The target is the reverse transcriptase Ty1/copia-type domain-containing protein from Pentapetalae, and the binder is a nanobody. Residues are numbered sequentially along each chain shown, so nanobody positions do not follow an antibody numbering scheme.

Target sequence: MIDCRPVDSPMDPNQKLTTEEGELFSDPERYRRLVGKLIYLTITRPDLSFAVGVVSQFMQAPCVGHWNAIIRILRYVKKAPGQGLLYEEKGSLQVSGYCDADWAGSPIDRRSTTGYCVFLGGNIISWKSKKQNVVARSTAEAEYRAMASLTCELIWVKQFLQELNFCDIQSMKMYCDNQAALHIASNPVFHERTKHIEIDCHFVREKLLSKEICTEFVGSNDQLADMLTKSLRGPRIEFICSKLGTYNLYAPA

Starting nanobody sequence: QVQLQESGGGLVQAGGSLRLSCAASGRTFDIEYMGWFRQAPGKEREFVAAIFFRVNTTKYVDSVKGRFTISRDNSKNTVYLEMNSLKPEDTAVYYCGALGETPLSGNEYETDEYWGQGTQVTVSS

Predicted structure:
């Protein structure tokens, strides 16, 4: 049964989809075509990135439960069909970013999802959701991989802006909601827990020591990268979207 | 599907030089970084050097700084480790490692680690 009413989040935060979610869906080509259209929307809708990523995993042999998840994404999009990013001048040109990880969050293979988003002067300019193929051994490892990914993107943005003679970026800020990962990043000693992410550790730590990047703790309620790593409830999505500068161009007065 | 092939190991006298290379084959993914690790007999594998492809930034463990240089060939997905002023304590099997990204859909990616088979470096006194 299809519910045509809008919903306030793209994916049920209490449900984790597996490879077997009821009977096989009778029209797998329709599933694939619709996922393809949703992938296009993620270019301008970072709030859809995680949910579309999840349903994309089942394109080979989709089940009815997977189809119902697509229908929910469509109901969420229906809530604000003109919603997209509106870029505006928001003060000084500072580069900053948020990183997050959802350790072992995949019910299929227990792989972690990491995500980051980068801002220039308060406007989001880059975001990515990554599924780690190797199972992380801890929350701190998963968060640290997210920190390394964000560090790389921040450095790239800085180099790009400098190449264009756009502005002189002295220091960039990285927000993370895991104090253990932040502590590991600032310590010079490597231990067994960090051995397999040692390159990531070296990269992040050098940028912190040179002060090219500064870390700051952010409370979980203010973690903007959550939308890239997990399913969120409607009020949470709405809060994050307000901070990204998303705007409904067709909103009634 | 990505394969890493090391070469250039061998036997060298202390104070000598070697050049290791690691070629990555396999299309359809972006390399985030490649690096070298080494493992001496009875010891744990340790980081030696790495290069981040997108930002062209290099990292070294302190014990090799100033003696080893990592570089890459942009056209071939190949990295090199130039090892100079070699010491007996540099004797180890040197492994190439890589972290790669495969696009899944939109702005979603899958990351994987890849490892080579290793190449022996022996530095005699």

The site on the target combines two helical stretches with an exposed strand. One helical stretch presents R145, C152, E153, I155, W156 and Q159; the other presents E198, I199, D200, H202, F203, E206 and K207. The strand runs through W127, K128, S129, K130, K131 and Q132, and the loop residues N133 and V134 follow it. The surface is therefore mixed, with nonpolar and aromatic groups lying among charged ones. In the starting design, CDR2 lies mainly against the helices, CDR3 runs along the strand, and CDR1 reaches K130 on the strand as well as I199 and D200. All structures here are models, and every stated effect on binding comes from a computed score of the interface, not from a laboratory measurement.

The first candidate carries the mutation V to I at position 55, in CDR2. It is predicted to bind better than the starting design and becomes the parent. V55 packs against target C152, I155, W156, Q159 and F203, while its backbone hydrogen-bonds to Q159. I55 keeps all of these contacts, although the neighbouring T57 loses its packing on F203. The likely benefit is the larger nonpolar side chain that isoleucine offers to this largely nonpolar pocket.

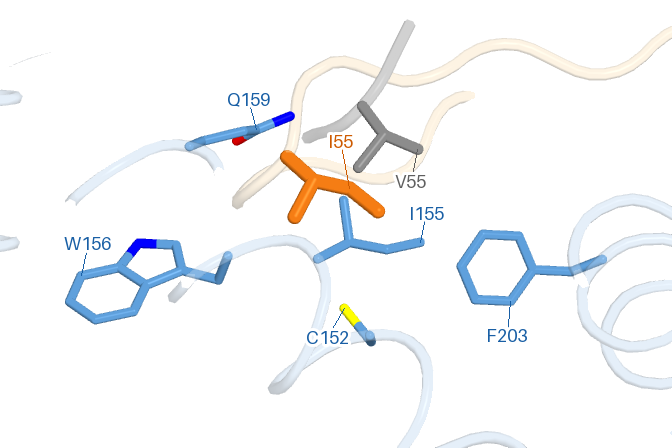
V to I at position 55, with the old side chain in gray, the new one in orange, and target residues C152, I155, W156, Q159 and F203 in blue. In every panel, a dashed line is a polar contact in that particular model; the text goes by what most predictions agree on, which may be fewer bonds.

The next candidate changes Y to D at position 109, in CDR3. Predicted binding is far weaker, and the parent is retained. In the parent, Y109 packs on target K128 and K130, and its backbone pairs with the backbones of S129 and K131. The model finds no reliable placement for the variant, so its new contacts cannot be read. Aspartate could in principle attract the lysines, but it lacks the aromatic ring, and that loss may matter more.

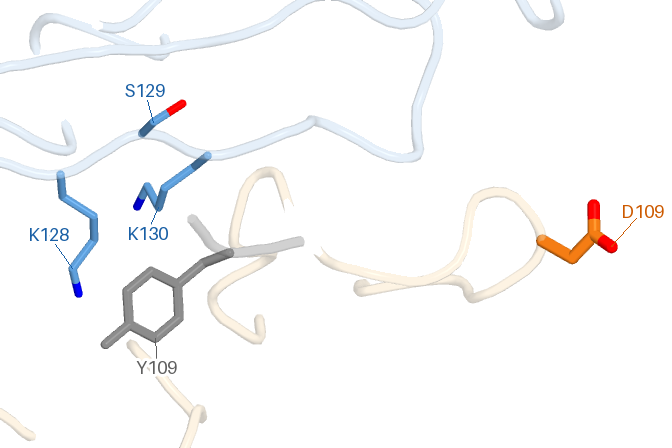
Y to D at position 109, laid onto the earlier design's pose, with target residues K128, S129 and K130.

Two mutations come together in the following candidate: R to M at position 54 in CDR2, and E to P at position 110 in CDR3. The pair is expected to be a far weaker binder, so the parent stands. R54 forms a salt bridge with target E153 and packs on W156; E110 forms one with R111 and also packs on and hydrogen-bonds to N133. Both replacements are uncharged, so neither can restore its salt bridge, which may explain the drop. The variant has no dependable modelled pose, and the two effects cannot be separated.

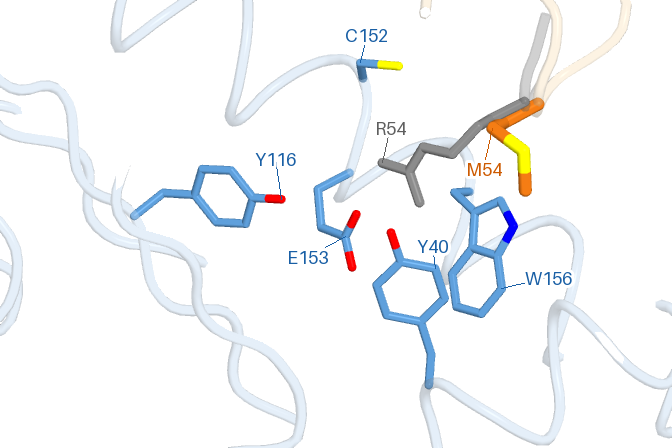
R to M at position 54, laid onto the earlier design's pose, with target residues Y40, Y116, C152, E153 and W156.

At position 52 in CDR2, the mutation is F to L. The modelled interaction gets far weaker, and the parent remains in place. F52 packs on target I199 and F203, linking the nanobody to two nonpolar side chains of the same helical stretch. Leucine is also nonpolar but has no aromatic ring, a plausible reason for the loss. The variant's own contacts are too uncertain to describe.

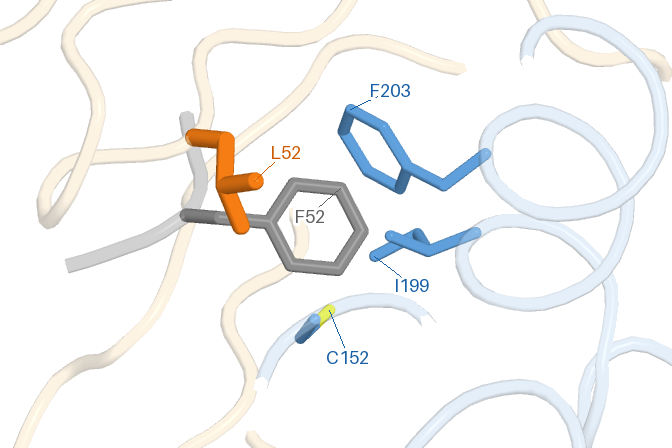
F to L at position 52, with target residues C152, I199 and F203.

Another candidate has L to Q at position 99, in CDR3. It is predicted to bind worse than the parent, which is kept. L99 makes only marginal contact with target R145 and H196, and Q99 makes no lasting contact at all. The larger changes lie elsewhere in the loop: E110 and D112 lose their packing on N133, and D112 also loses its hydrogen bond there, while T111 gains one to the N133 backbone. These shifts suggest a disturbed CDR3, but the contacts do not show how the polar side chain causes it.

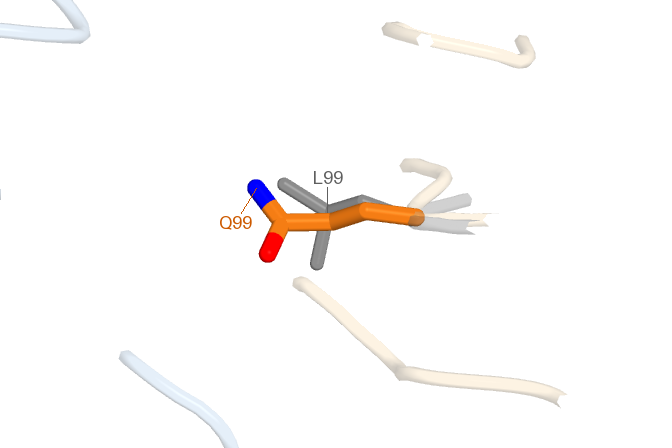
L to Q at position 99, with the old binder laid onto the new pose; no target residue is close enough to be drawn.

The mutations N to D at position 107 and E to P at position 113, both in CDR3, are tested as a pair. Together they are predicted to weaken binding greatly, and the parent is unchanged. The side chain of N107 hydrogen-bonds to the backbone of target W127 and packs on that residue, while its backbone pairs with S129. E113 packs on V134 and H196. The swap at 107 introduces a negative charge and the one at 113 removes one, so either could upset the polar contacts here. No trustworthy pose emerges, and blame cannot be divided between them.

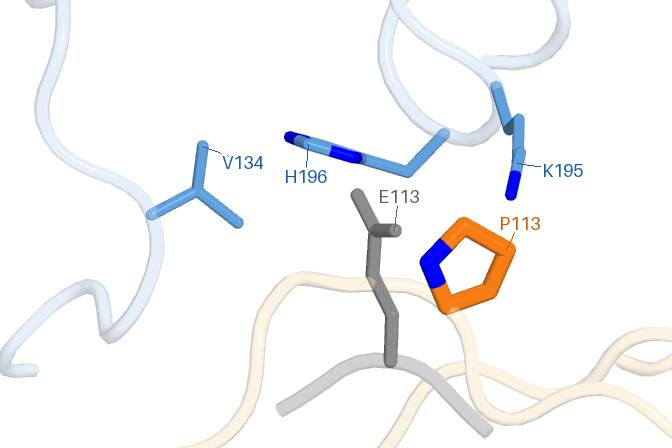
E to P at position 113, laid onto the earlier design's pose, with target residues V134, K195 and H196.

Position 55 is revisited with I to T. This candidate is expected to be a much weaker binder than the parent, which still carries I55. That isoleucine packs on target C152, I155, W156, Q159 and F203, and its backbone hydrogen-bonds to Q159. Threonine brings a polar hydroxyl to a mostly nonpolar pocket, which probably costs favourable packing. The model gives no settled arrangement from which to confirm this.

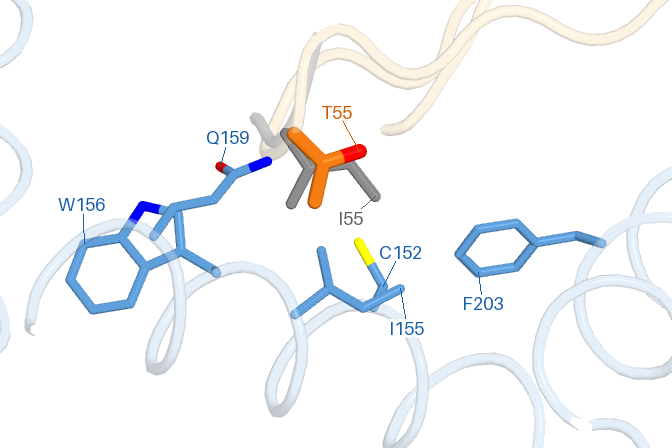
I to T at position 55, laid onto the earlier design's pose, with target residues C152, I155, W156, Q159 and F203.

Two positions along in CDR2, T to E at position 57 is the next mutation. Predicted binding is stronger, and this candidate becomes the new parent. T57 has only slight contact with target Q159 and K207, whereas E57 forms a salt bridge with K207. The gain is most simply read as a negative side chain meeting a positive one where little contact existed before.

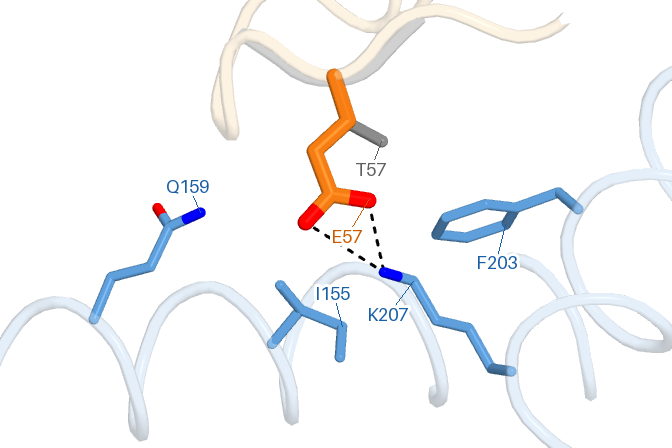
T to E at position 57, with the old binder laid onto the new pose and target residues I155, Q159, F203 and K207.

Y to D at position 109 is now tried again, in the parent that carries E57. The modelled interaction again gets far weaker, and the parent holds. Y109 packs on target K128 and pairs through its backbone with S129 and K131; D109 keeps no stable contact. The whole pose moves: N107 loses its packing on W127 and S105 its packing on I39, while Y33 gains a hydrogen bond to the H196 backbone. As before, a negative charge near lysines does not make up for the missing tyrosine.

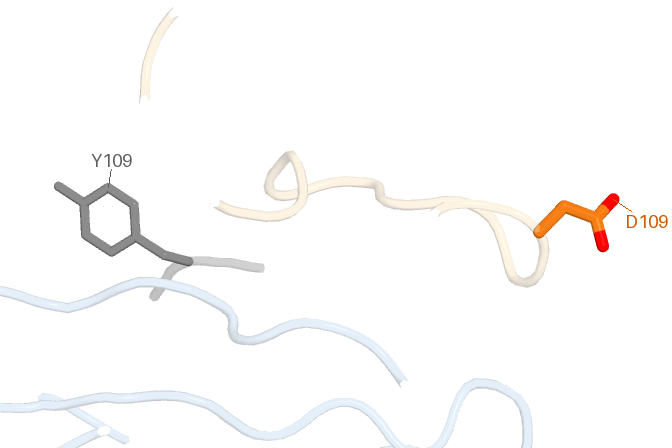
Y to D at position 109, with the old binder laid onto the new pose; no target residue is close enough to be drawn.

The same tyrosine is then replaced by glycine, Y to G at position 109. This too is predicted to bind far worse, and the parent is not replaced. G109 has no steady contact with the target, the pose shifts, and E101 loses its salt bridge with K130. Y33 and F37 pick up new contacts with H196 and K195, apparently without compensating. Aspartate and glycine differ in charge and size but both lack an aromatic ring, so the ring is the likeliest common loss.

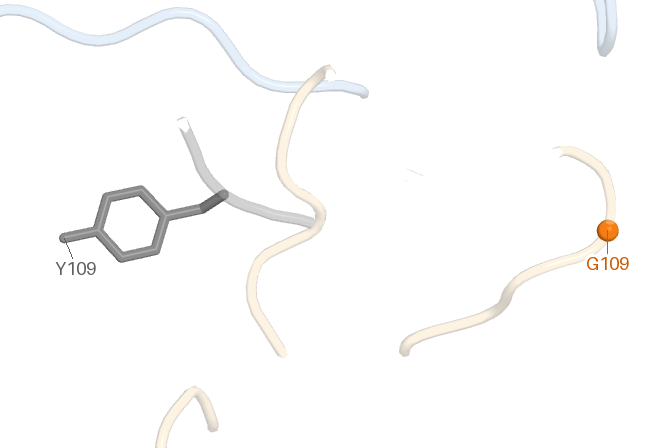
Y to G at position 109, with the old binder laid onto the new pose; no target residue is close enough to be drawn.

In CDR1, the mutation is Y to S at position 33. The candidate is expected to be a weaker binder, and the parent carries on. Y33 packs on target I199, which S33 hardly reaches. Nearby, E32 loses its salt bridge with K130 and F47 its packing on E198. Serine is small and polar, so it probably leaves I199 poorly covered.

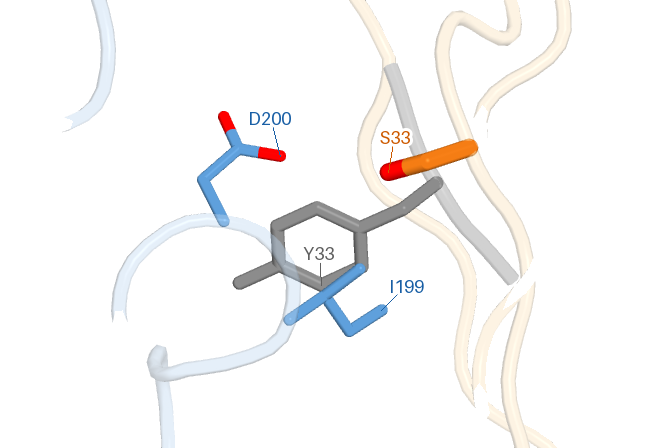
Y to S at position 33, with target residues I199 and D200.

A to D at position 50, in CDR2, also concerns I199. Predicted binding is far weaker, and the parent is kept. A50 is a small nonpolar residue that packs on the target's I199. Aspartate is larger and charged, a poor match for an isoleucine side chain. The variant's placement is too unsure to show what D50 would touch.

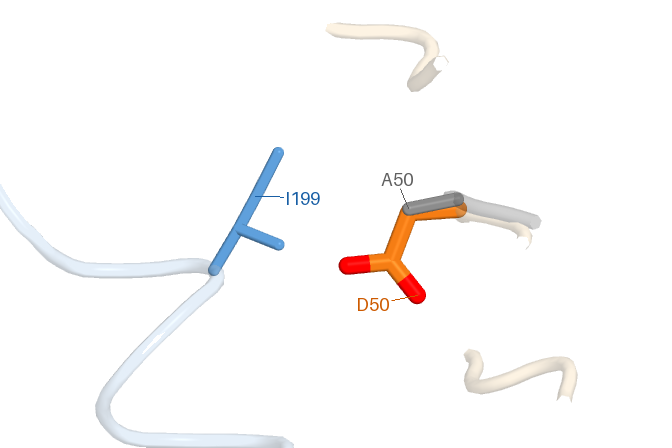
A to D at position 50, laid onto the earlier design's pose, with target residue I199.

The mutation S to H at position 105 lies in CDR3, at the edge of the site. It is predicted to leave binding about the same, so the parent is retained. S105 packs on target I39 and hydrogen-bonds to S56; H105 packs on both but loses the hydrogen bond. The added packing may simply offset that loss.

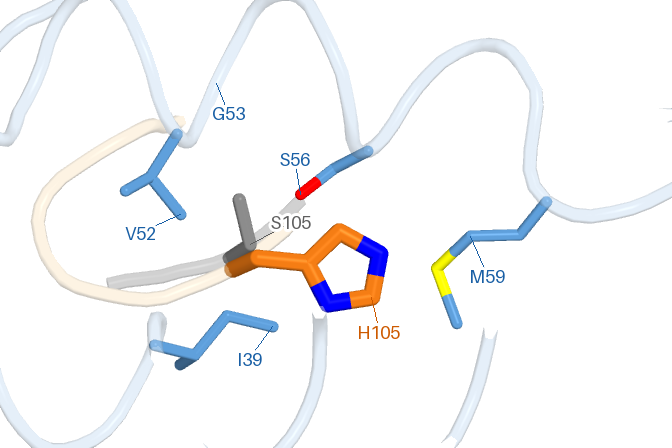
S to H at position 105, with target residues I39, V52, G53, S56 and M59.

The next candidate combines K to H at position 59 in CDR2 with E to V at position 108 in CDR3. The pair is predicted to strengthen binding, and it becomes the parent. K59 packs on target F203 and has a salt bridge with E206, but sits near the like-charged K207. H59 packs on H202 and F203 and hydrogen-bonds to E206. E108 packs on G53 and S129, while V108 only grazes S129. Relief of the repulsion near K207 may contribute, but neither mutation is tested alone.

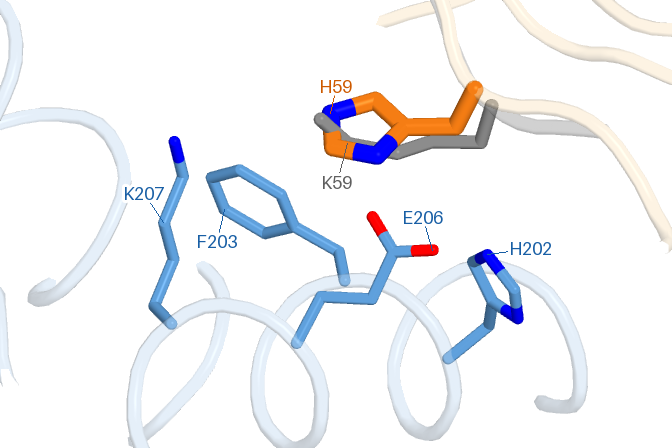
K to H at position 59, with target residues H202, F203, E206 and K207.

I to L at position 55 compares two side chains of similar size and polarity. Predicted binding is essentially unchanged, and the parent stays. L55 retains the packing on target C152, I155, W156 and F203 and the backbone hydrogen bond to Q159, losing only the packing on Q159. The similarity of the two side chains fits this result.

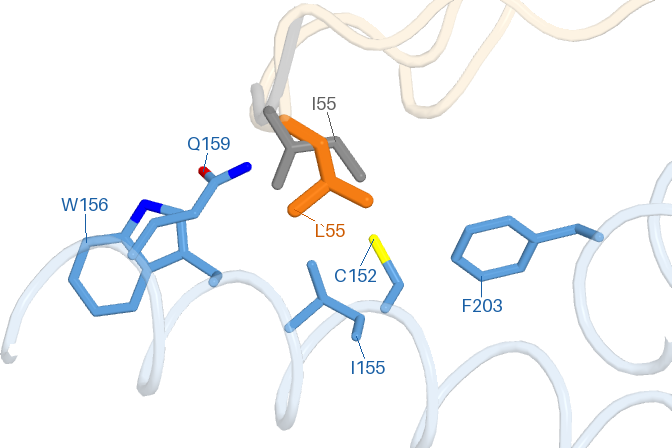
I to L at position 55, with the old binder laid onto the new pose and target residues C152, I155, W156, Q159 and F203.

That mutation returns alongside another: F to I at position 52 with I to L at position 55. The double mutant is predicted to bind worse than the parent, which is kept. I52 still packs on target F203 but no longer on I199, and L55 loses its backbone hydrogen bond to Q159. R54 gains packing on C152. Because L55 alone is nearly neutral, the loss points towards position 52, where the aromatic ring is gone, though an effect of the combination remains possible.

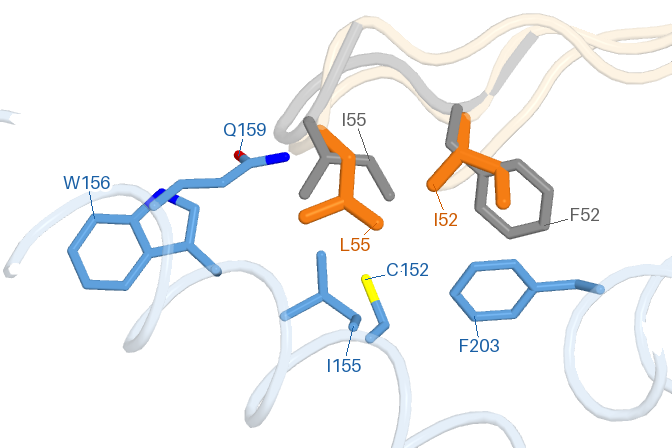
I to L at position 55 and F to I at position 52, with the old binder laid onto the new pose and target residues C152, I155, W156, Q159 and F203.

A final pair joins Y to L at position 33 and F to W at position 52. The modelled interaction gets weaker, and the parent is again unchanged. L33 still packs on target I199 but loses both the packing on and the hydrogen bond to D200, which leucine's nonpolar side chain cannot replace. W52 packs on C152 and F203 but not on I199. The contributions of the two mutations remain unresolved.

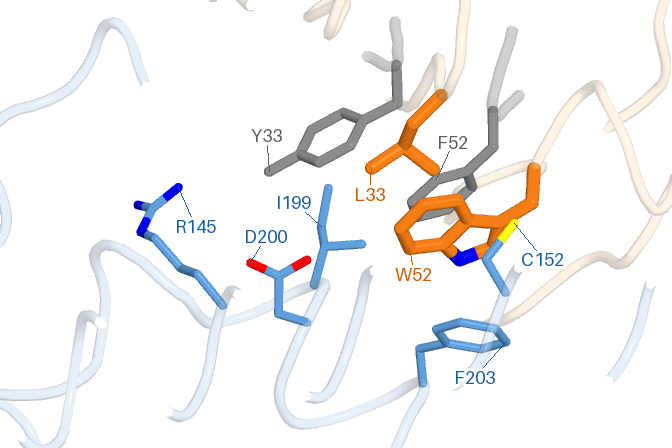
F to W at position 52 and Y to L at position 33, with target residues R145, C152, I199, D200 and F203.

The best design overall is therefore the parent that carries I55, E57, H59 and V108. It is predicted to bind far better than the starting nanobody, and its modelled interface is confident.

Final nanobody sequence: QVQLQESGGGLVQAGGSLRLSCAASGRTFDIEYMGWFRQAPGKEREFVAAIFFRINETHYVDSVKGRFTISRDNSKNTVYLEMNSLKPEDTAVYYCGALGETPLSGNVYETDEYWGQGTQVTVSS

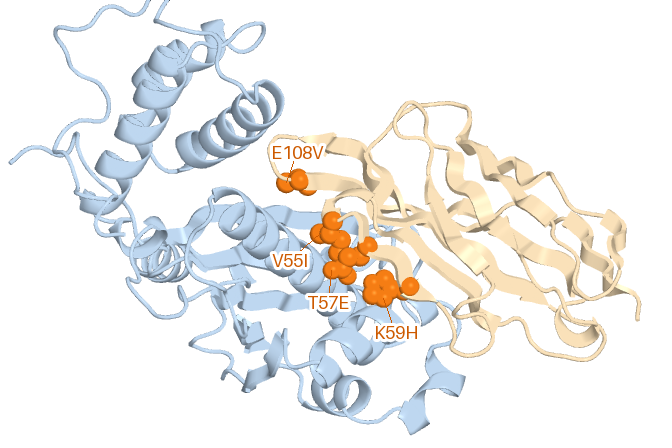
The whole final complex, with the target in pale blue, the binder in pale orange, and the side chains that differ from the start as orange spheres.

Taken together, the predictions favor a binder that matches this target's nonpolar patches with nonpolar and aromatic groups and its charges with opposite ones. Around target C152, I155, W156 and F203, position 55 wants a branched nonpolar side chain: isoleucine is favored over valine, leucine is about equal to isoleucine, and threonine is to be avoided. Position 52 favors phenylalanine against I199 and F203. Leucine there does far worse, and isoleucine and tryptophan appear only in weaker pairs. Position 50 should not carry an aspartate against I199, and position 33 favors tyrosine, which can cover I199 and also bond to D200.

Along the strand, tyrosine at position 109 is the clearest requirement, since neither aspartate nor glycine substitutes for it. At the edge of the helices, glutamate at position 57 suits K207. Histidine at 59 and valine at 108 are favored only as a pair. The salt bridges of R54 with E153 and E110 with R111 seem worth keeping, as do the contacts of N107 and E113, but these rest on paired mutations and are less certain. Leucine is preferred to glutamine at position 99 for reasons the contacts leave open, while position 105 tolerates either serine or histidine.